# Reading the interface of a minibinder and a Nocardia VOC family protein

The binder covers a stretch of β-strands and flanking loops on its target, a VOC family protein from Nocardia. The strands offer backbone hydrogen bonds and hydrophobic side chains, with charged residues around them.

Target sequence: MLEPRERYVDTGAVAAIVVDARDPAGLARFWVTAAGWPIVHDEDRLTGIRAATGQGPWLEFLHSTEEPPDRGRLHLDLISFPADDPAEEIARLCAAGAKTLPPTDTAAGTVLADPEAHRFRLLPSRSD

Starting binder, 85 residues: SLDDVLDFYARSGDRLVLTLDRDGRTLAVLLPNGRYYSPYGPISDDEDARILRDRVSDEDVVDERYPYARRVSKDGRFSVYVPDR

Structure prediction before any mutation:
């Protein structure tokens, strides 16, 4: 585990995005699978992932028993690559623990729930 | 445009973004380099600016769980921290 000052090198203006989680390690492993960001910190009640480049903010999953409002405006979303098959990507995410949710009239892409039932989107490729 | 930014990051191999939405529209995307992109111009709403760290003051909340960083926004299950100087 890096010292706190060293951990924020090359993060840019945002040091960390911290996500409340009932099971930090489990939720982190889902997002490792979904996004390809490796686990770079793993201790009791806190698991962190970060882009393998070592650039950008830490994404940390922190144990919490709070039930925050289900109307937050921030979301973790996934971008489709141009070569992706959307049905295969959805199947991959569901195999990792996600579930599809009903589409909305205003959302681009597919709406899913992560393993802790929080919404995110698989955004479509824009190069099509 | 937002489409151009998303396409750029899809080609770079990064899949994960943090987005800020309002009324079904994506107002901002956190880029892998830690900067926000706003497809509709500068963020003018005080609440949006606080969430995105675009216009927050230097009197941001100190959180003892994260030494050498400050929590600058909290929205739902997300907290955003910036480094101390």
């Amino acid at each position: 585990m890096l010292e706190p000052r060293e951990r924020y090198v090359d993060t840019g203006a945002v040091a960390a995005i911290v996500v409340d989680a009932r099971d930090p390690a489990g939720l982190a492993r889902f997002w490792v699978t979904a996004a390809g960001w490796p686990i770079v910190h793993d201790e009791d009640r806190l698991t962190g992932i970060r882009a393998a480049t070592g650039q950008g903010p830490w994404l940390e999953f922190l144990h919490s028993t709070e039930e925050p409002p289900d109307r937050g405006r921030l979301h973790l979303d996934l971008i489709s690559f141009p070569a992706d098959d959307p049905a295969e990507e959805i199947a991959r995410l569901c195999a990792a623990g996600a579930k599809t949710l009903p589409p909305t009239d205003t959302a681009a892409g597919t709406v899913l729930a992560d393993p802790e039932a929080h919404r995110f989107r698989l955004l479509p490729s824009r190069s099509d | 445009s937002l489409d151009d930014v998303l396409d750029f990051y899809a080609r770079s191999g990064d899949r994960l973004v943090l987005t800020l939405d309002r009324d079904g529209r994506t107002l901002a995307v956190l880029l892998p380099n830690g900067r926000y992109y706003s497809p509709y111009g500068p963020i003018s709403d005080d609440e949006d600016a606080r969430i995105l760290r675009d216009r927050v003051s230097d009197e941001d909340v100190v959180d003892e769980r994260y030494p050498y960083a400050r929590r600058v926004s909290k929205d739902g299950r997300f907290s955003v921290y910036v480094p101390d100087r």

All structures and binding outcomes here come from computation, not measurement. Each mutant is made from, and compared with, the incumbent, meaning the best design so far.

## p.Asp3Ile and p.Glu47Ile

Does this mutant bind the target more tightly than the starting design?

Prediction: No, modelled binding is essentially unchanged.

In the binder's first helix, Ile3 still touches target Arg126 but cannot form aspartate's salt bridge, which appears dispensable. Position 47, in the second helix, makes no lasting contact either way. The starting design remains the incumbent.

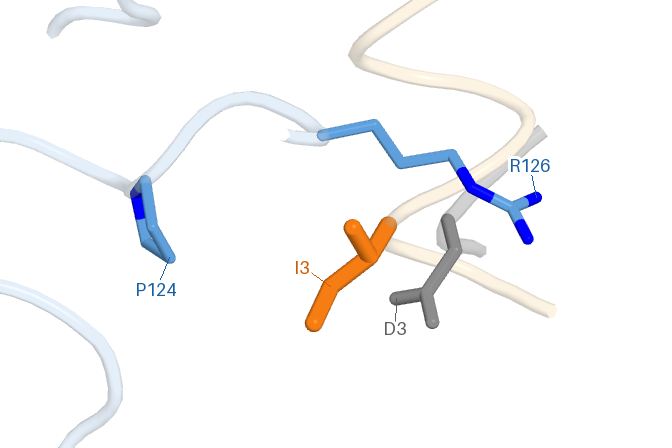
The p.Asp3Ile change, with the old side chain gray, the new one orange, and target Pro124 and Arg126 blue. The close-ups each come from a single predicted structure, whose polar contacts are dashed; the text goes by what most predictions agree on, which may be fewer bonds.

## p.Asp48Phe and p.Ala49Leu

If these were the only differences from the incumbent, would binding remain the same?

Prediction: No, it is expected to increase.

Neither original residue in the second helix holds a steady contact. Now Phe48 rests on target Val14 and Leu49 on target Ala13, while binder Tyr36 hydrogen-bonds to that loop's backbone. Covering this nonpolar patch plausibly helps, though neither change can be credited alone. Both are carried forward.

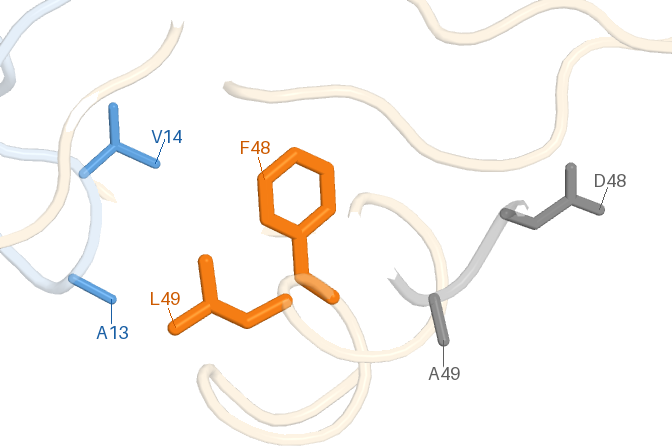
The p.Asp48Phe and p.Ala49Leu changes beside target Ala13 and Val14, with the old binder overlaid on the new pose.

## p.Asp21Glu

Would this mutant bind more weakly than the incumbent, or more strongly?

Prediction: Probably neither; roughly equal.

On the binder's first strand, either acid pairs with the backbone of target Arg73 and forms a salt bridge with target Arg121. The extra length seems tolerated, despite a lost hydrogen bond to target His75. Asp21 stays.

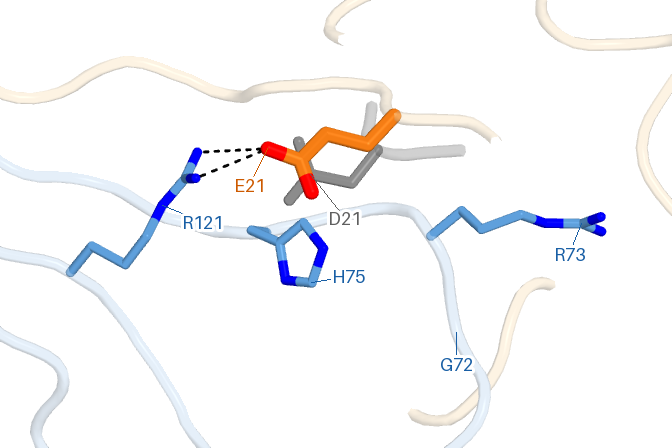
The p.Asp21Glu change near target Arg73, His75 and Arg121.

## p.Val17Asn and p.Gly24Thr

What is the effect of these changes on binding?

Prediction: Negative.

Binder Val17, in the first strand, lies against target Asp77 and pairs with its backbone; Asn17 only grazes it. Asparagine's lower preference for strands may loosen this pairing. Binder loop position 24 has no steady contact before or after, but losing glycine's flexibility could also matter. Neither change is kept.

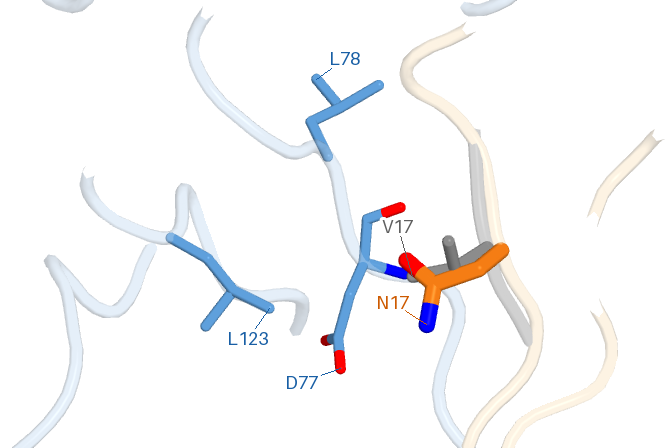
The p.Val17Asn change near target Asp77, Leu78 and Leu123.

## p.Pro32Ile and p.Ala69Glu

Do these changes affect how the binder binds the target?

Prediction: They don't appear to.

In a binder loop, Ile32 keeps proline's contact with target Trp37 and trades a backbone hydrogen bond to Gly56 for contact with Pro57. In the fourth strand, Glu69 loses alanine's contact with target Tyr8. These effects may be small or may cancel. The incumbent stands.

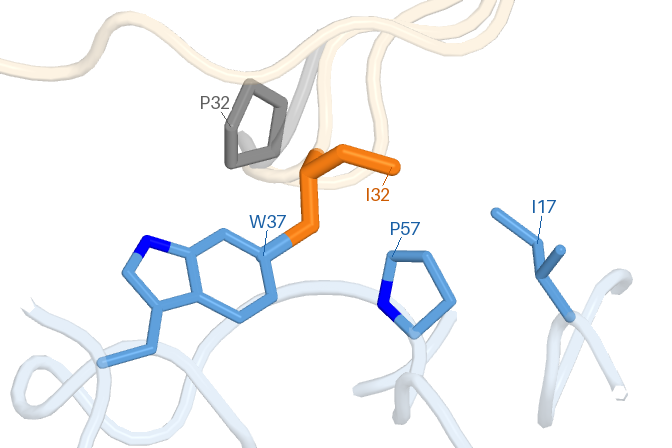
The p.Pro32Ile change beside target Ile17, Trp37 and Pro57.

## p.Asp45Glu

Is binding lower or higher after this change?

Prediction: Neither; it is computed to be essentially the same.

From the binder's second helix, both acids touch target Ala13. The charge is preserved and the longer side chain finds no new partner, so Asp45 stays.

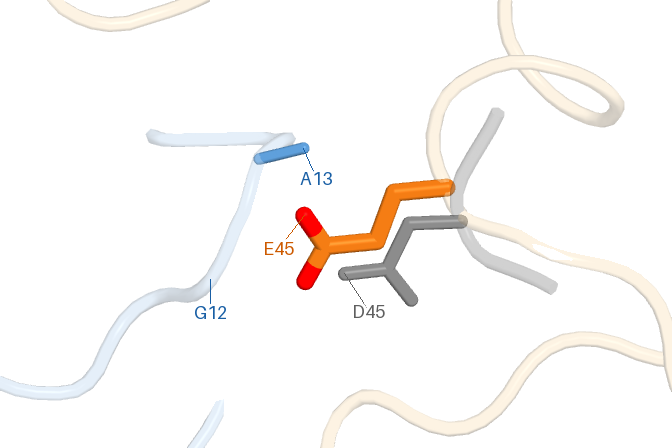
The p.Asp45Glu change beside target Gly12 and Ala13.

## p.Asp75Leu

Does this mutant bind more tightly than the incumbent?

Prediction: No, expected binding is essentially unchanged.

Binder Asp75, in the fourth strand, hydrogen-bonds to the target backbone from Arg71 to Leu74, but sits near the like-charged target Asp70. Leucine retains only packing against Leu74. Relief from repulsion may offset the lost bonds. The change is not kept.

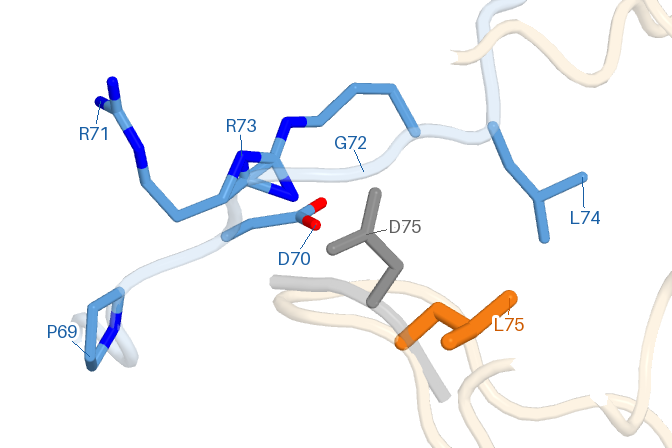
The p.Asp75Leu change along target Pro69 to Leu74.

## p.Pro67Arg

If this were the only difference from the incumbent, would binding remain the same?

Prediction: Yes, it would stay about the same.

Pro67, in a binder loop, sits against target Pro4, whereas arginine merely brushes Pro4 and Tyr8. That packing apparently contributes little. The incumbent stands.

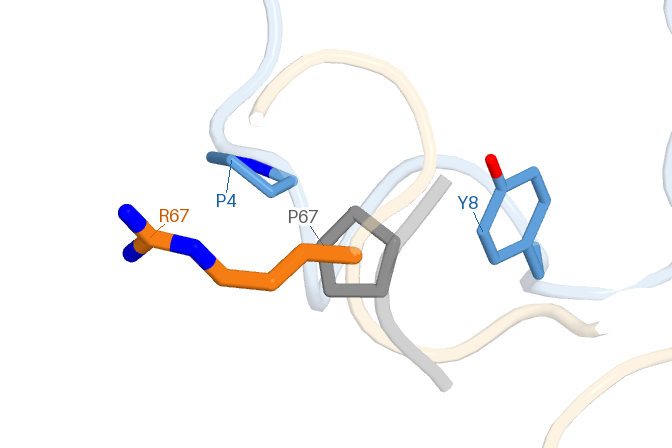
The p.Pro67Arg change near target Pro4 and Tyr8.

## p.Tyr9Phe and p.Gly13Asn

Would this mutant bind more weakly than the incumbent, or more strongly?

Prediction: Probably neither; the two come out roughly equal.

Either ring at position 9, in the binder's first helix, meets target Ile79, suggesting that the hydroxyl is unnecessary. Binder loop position 13 only skims target Phe81 with either residue. Neither change is kept.

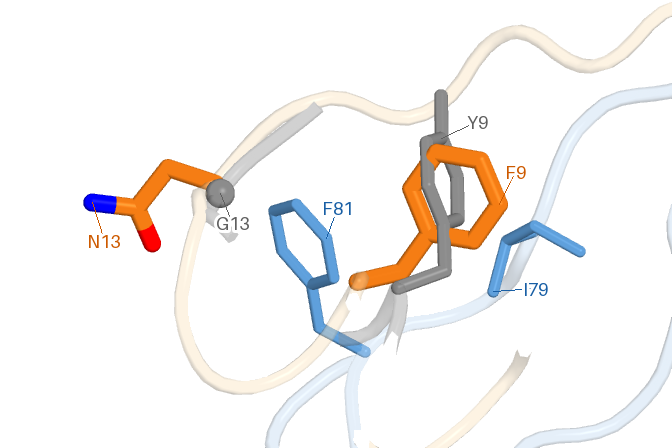
The p.Tyr9Phe and p.Gly13Asn changes near target Ile79 and Phe81.

## p.Arg77Asn

What does this change do to binding?

Prediction: Neutral.

In this binder loop, asparagine gives up arginine's salt bridge to target Asp114 and some packing. It preserves hydrogen bonds to target His118 and the backbone of target Asp20, which may matter more than the charge. Arg77 stays.

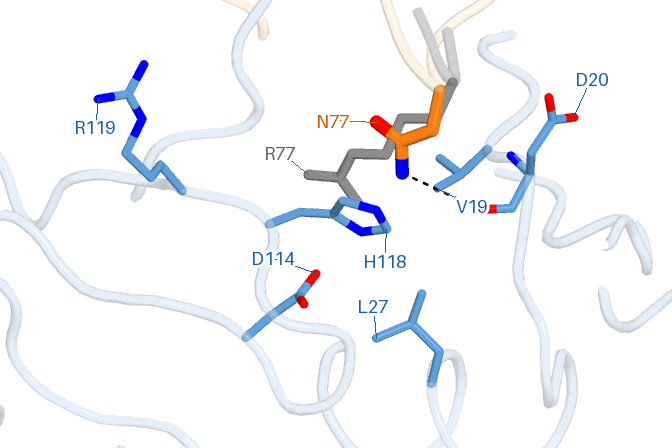
The p.Arg77Asn change near target Asp20, Asp114 and His118.

## p.Phe78Ile

Does this change affect how the binder binds the target?

Prediction: It seems to: modelled binding improves greatly.

Phe78, in the binder's fifth strand, contacts target Val19, Leu74, His75 and Leu76. Isoleucine keeps only Leu74 and His75, so the contacts alone do not explain the gain. A smaller, β-branched side chain favors strand geometry and may let the neighboring backbones pair with less strain. This mutant becomes the incumbent.

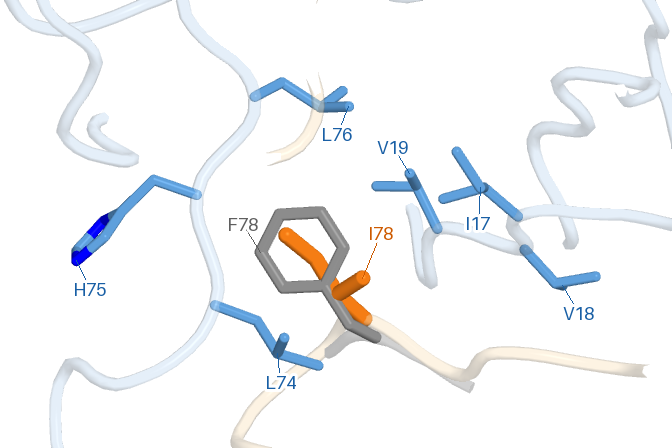
The p.Phe78Ile change among target Val19, Leu74, His75 and Leu76.

## p.Leu18Arg

Is binding lower or higher after this change?

Prediction: Lower.

Leu18, in the binder's first strand, rests against target Ile17. Arginine keeps that contact and also reaches target Leu76, but placing a charge among hydrophobic side chains probably costs more than the added packing returns. Leu18 stays.

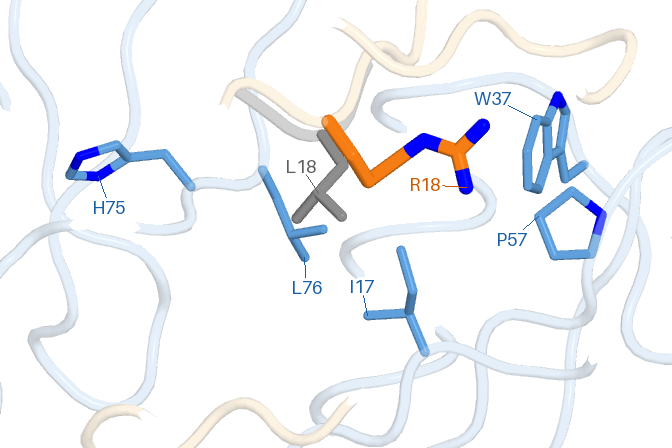
The p.Leu18Arg change among target Ile17, Trp37 and Leu76.

## p.Tyr68Gln

Does this mutant bind more tightly than the incumbent?

Prediction: No, computed binding is essentially unchanged.

From a binder loop, Tyr68 lies across Pro4, Arg5 and Tyr8 of a target helix. Glutamine still reaches the first two, so the ring seems optional. The incumbent stands.

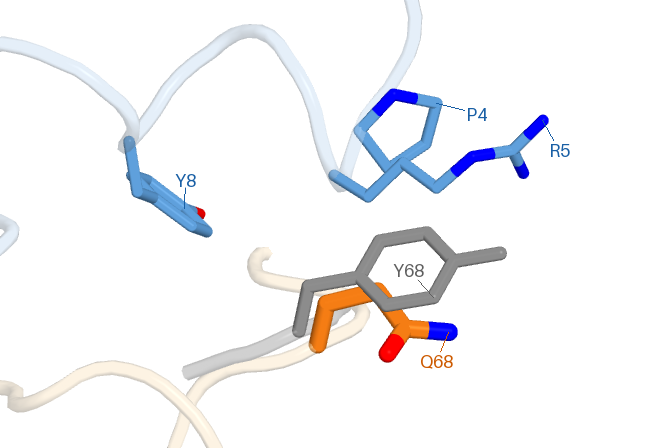
The p.Tyr68Gln change beside target Pro4, Arg5 and Tyr8.

## p.Arg77Asn alongside Ile78

If this were the only difference from the incumbent, which now carries Ile78, would binding remain the same?

Prediction: Yes, it is expected to stay about the same.

Binder Arg77 now forms salt bridges with target Glu67 and Glu116, while lying near the positive target Arg22. Asparagine removes attraction and repulsion alike, and again keeps the hydrogen bonds to target Asp20 and His118. The change is not kept.

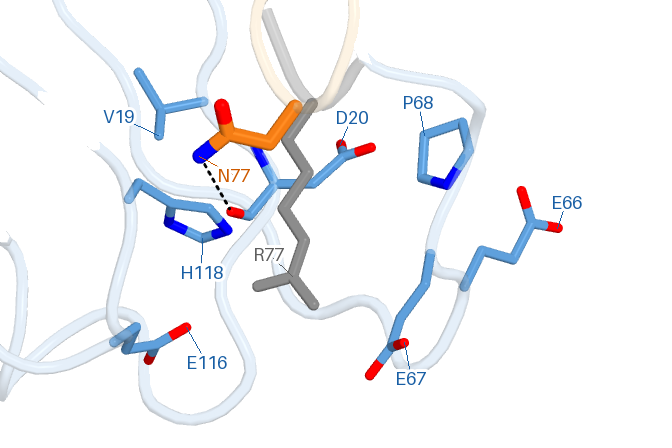
The p.Arg77Asn change near target Asp20, Glu67, Glu116 and His118.

## p.Arg15Val and p.Gly24Asn

Would this mutant bind more weakly than the incumbent, or more strongly?

Prediction: More weakly, most likely.

Just before the binder's first strand, Val15 keeps the backbone bond to target Ile79 and avoids arginine's like-charge encounter with target Arg92, but loses contact with target Phe81. Binder Asn24 loses glycine's faint touch on target Thr106. Lost packing or an altered loop could be responsible. Neither change is kept.

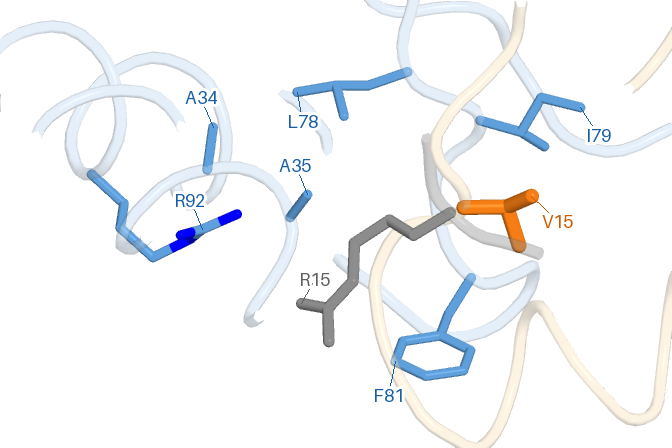
The p.Arg15Val change near target Ile79, Phe81 and Arg92.

## p.Arg22Glu

What is the effect of this change on binding?

Prediction: Neutral.

Reversing this charge on the binder's first strand turns a like-charge pairing with target Arg73 into a salt bridge. The contacts do not explain why this brings no gain, although water may screen both interactions. The incumbent stands.

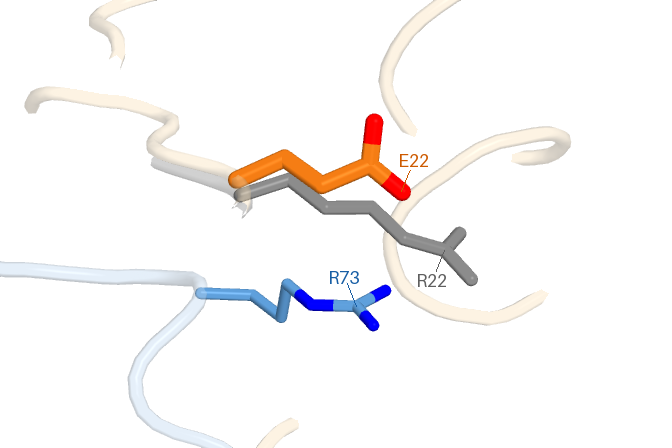
The p.Arg22Glu change beside target Arg73.

## What this target wants from a binder

The best design carries p.Asp48Phe, p.Ala49Leu and p.Phe78Ile, and is predicted to bind far better than the start.

Final sequence: SLDDVLDFYARSGDRLVLTLDRDGRTLAVLLPNGRYYSPYGPISDDEFLRILRDRVSDEDVVDERYPYARRVSKDGRISVYVPDR

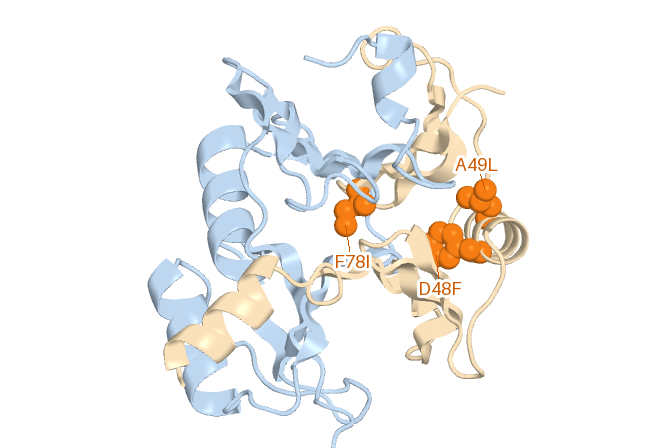
The final complex, with the target pale blue, the binder pale orange, and side chains that differ from the start as orange spheres.

The predictions favor two runs of backbone pairing. Binder positions 15, 17, 19 and 21 pair with target Ile79, Asp77, His75 and Arg73, while binder positions 77, 79 and 81 pair along the target strand from Asp20 to Ala15.

Around this frame, they favor nonpolar binder side chains: isoleucine over phenylalanine at 78, leucine at 18 against target Ile17, and Phe48 together with Leu49 by the target's Ala13 and Val14 loop. Binder position 21 accepts either acid opposite target Arg121, and the charge changes tried at binder positions 3, 22, 75 and 77 make little predicted difference.

They argue against arginine at binder position 18. They also suggest keeping binder Val17, Arg15 and Gly24, with the caution that both mutants that replace Val17 or Arg15 also replace Gly24, so the separate roles of these residues remain unresolved.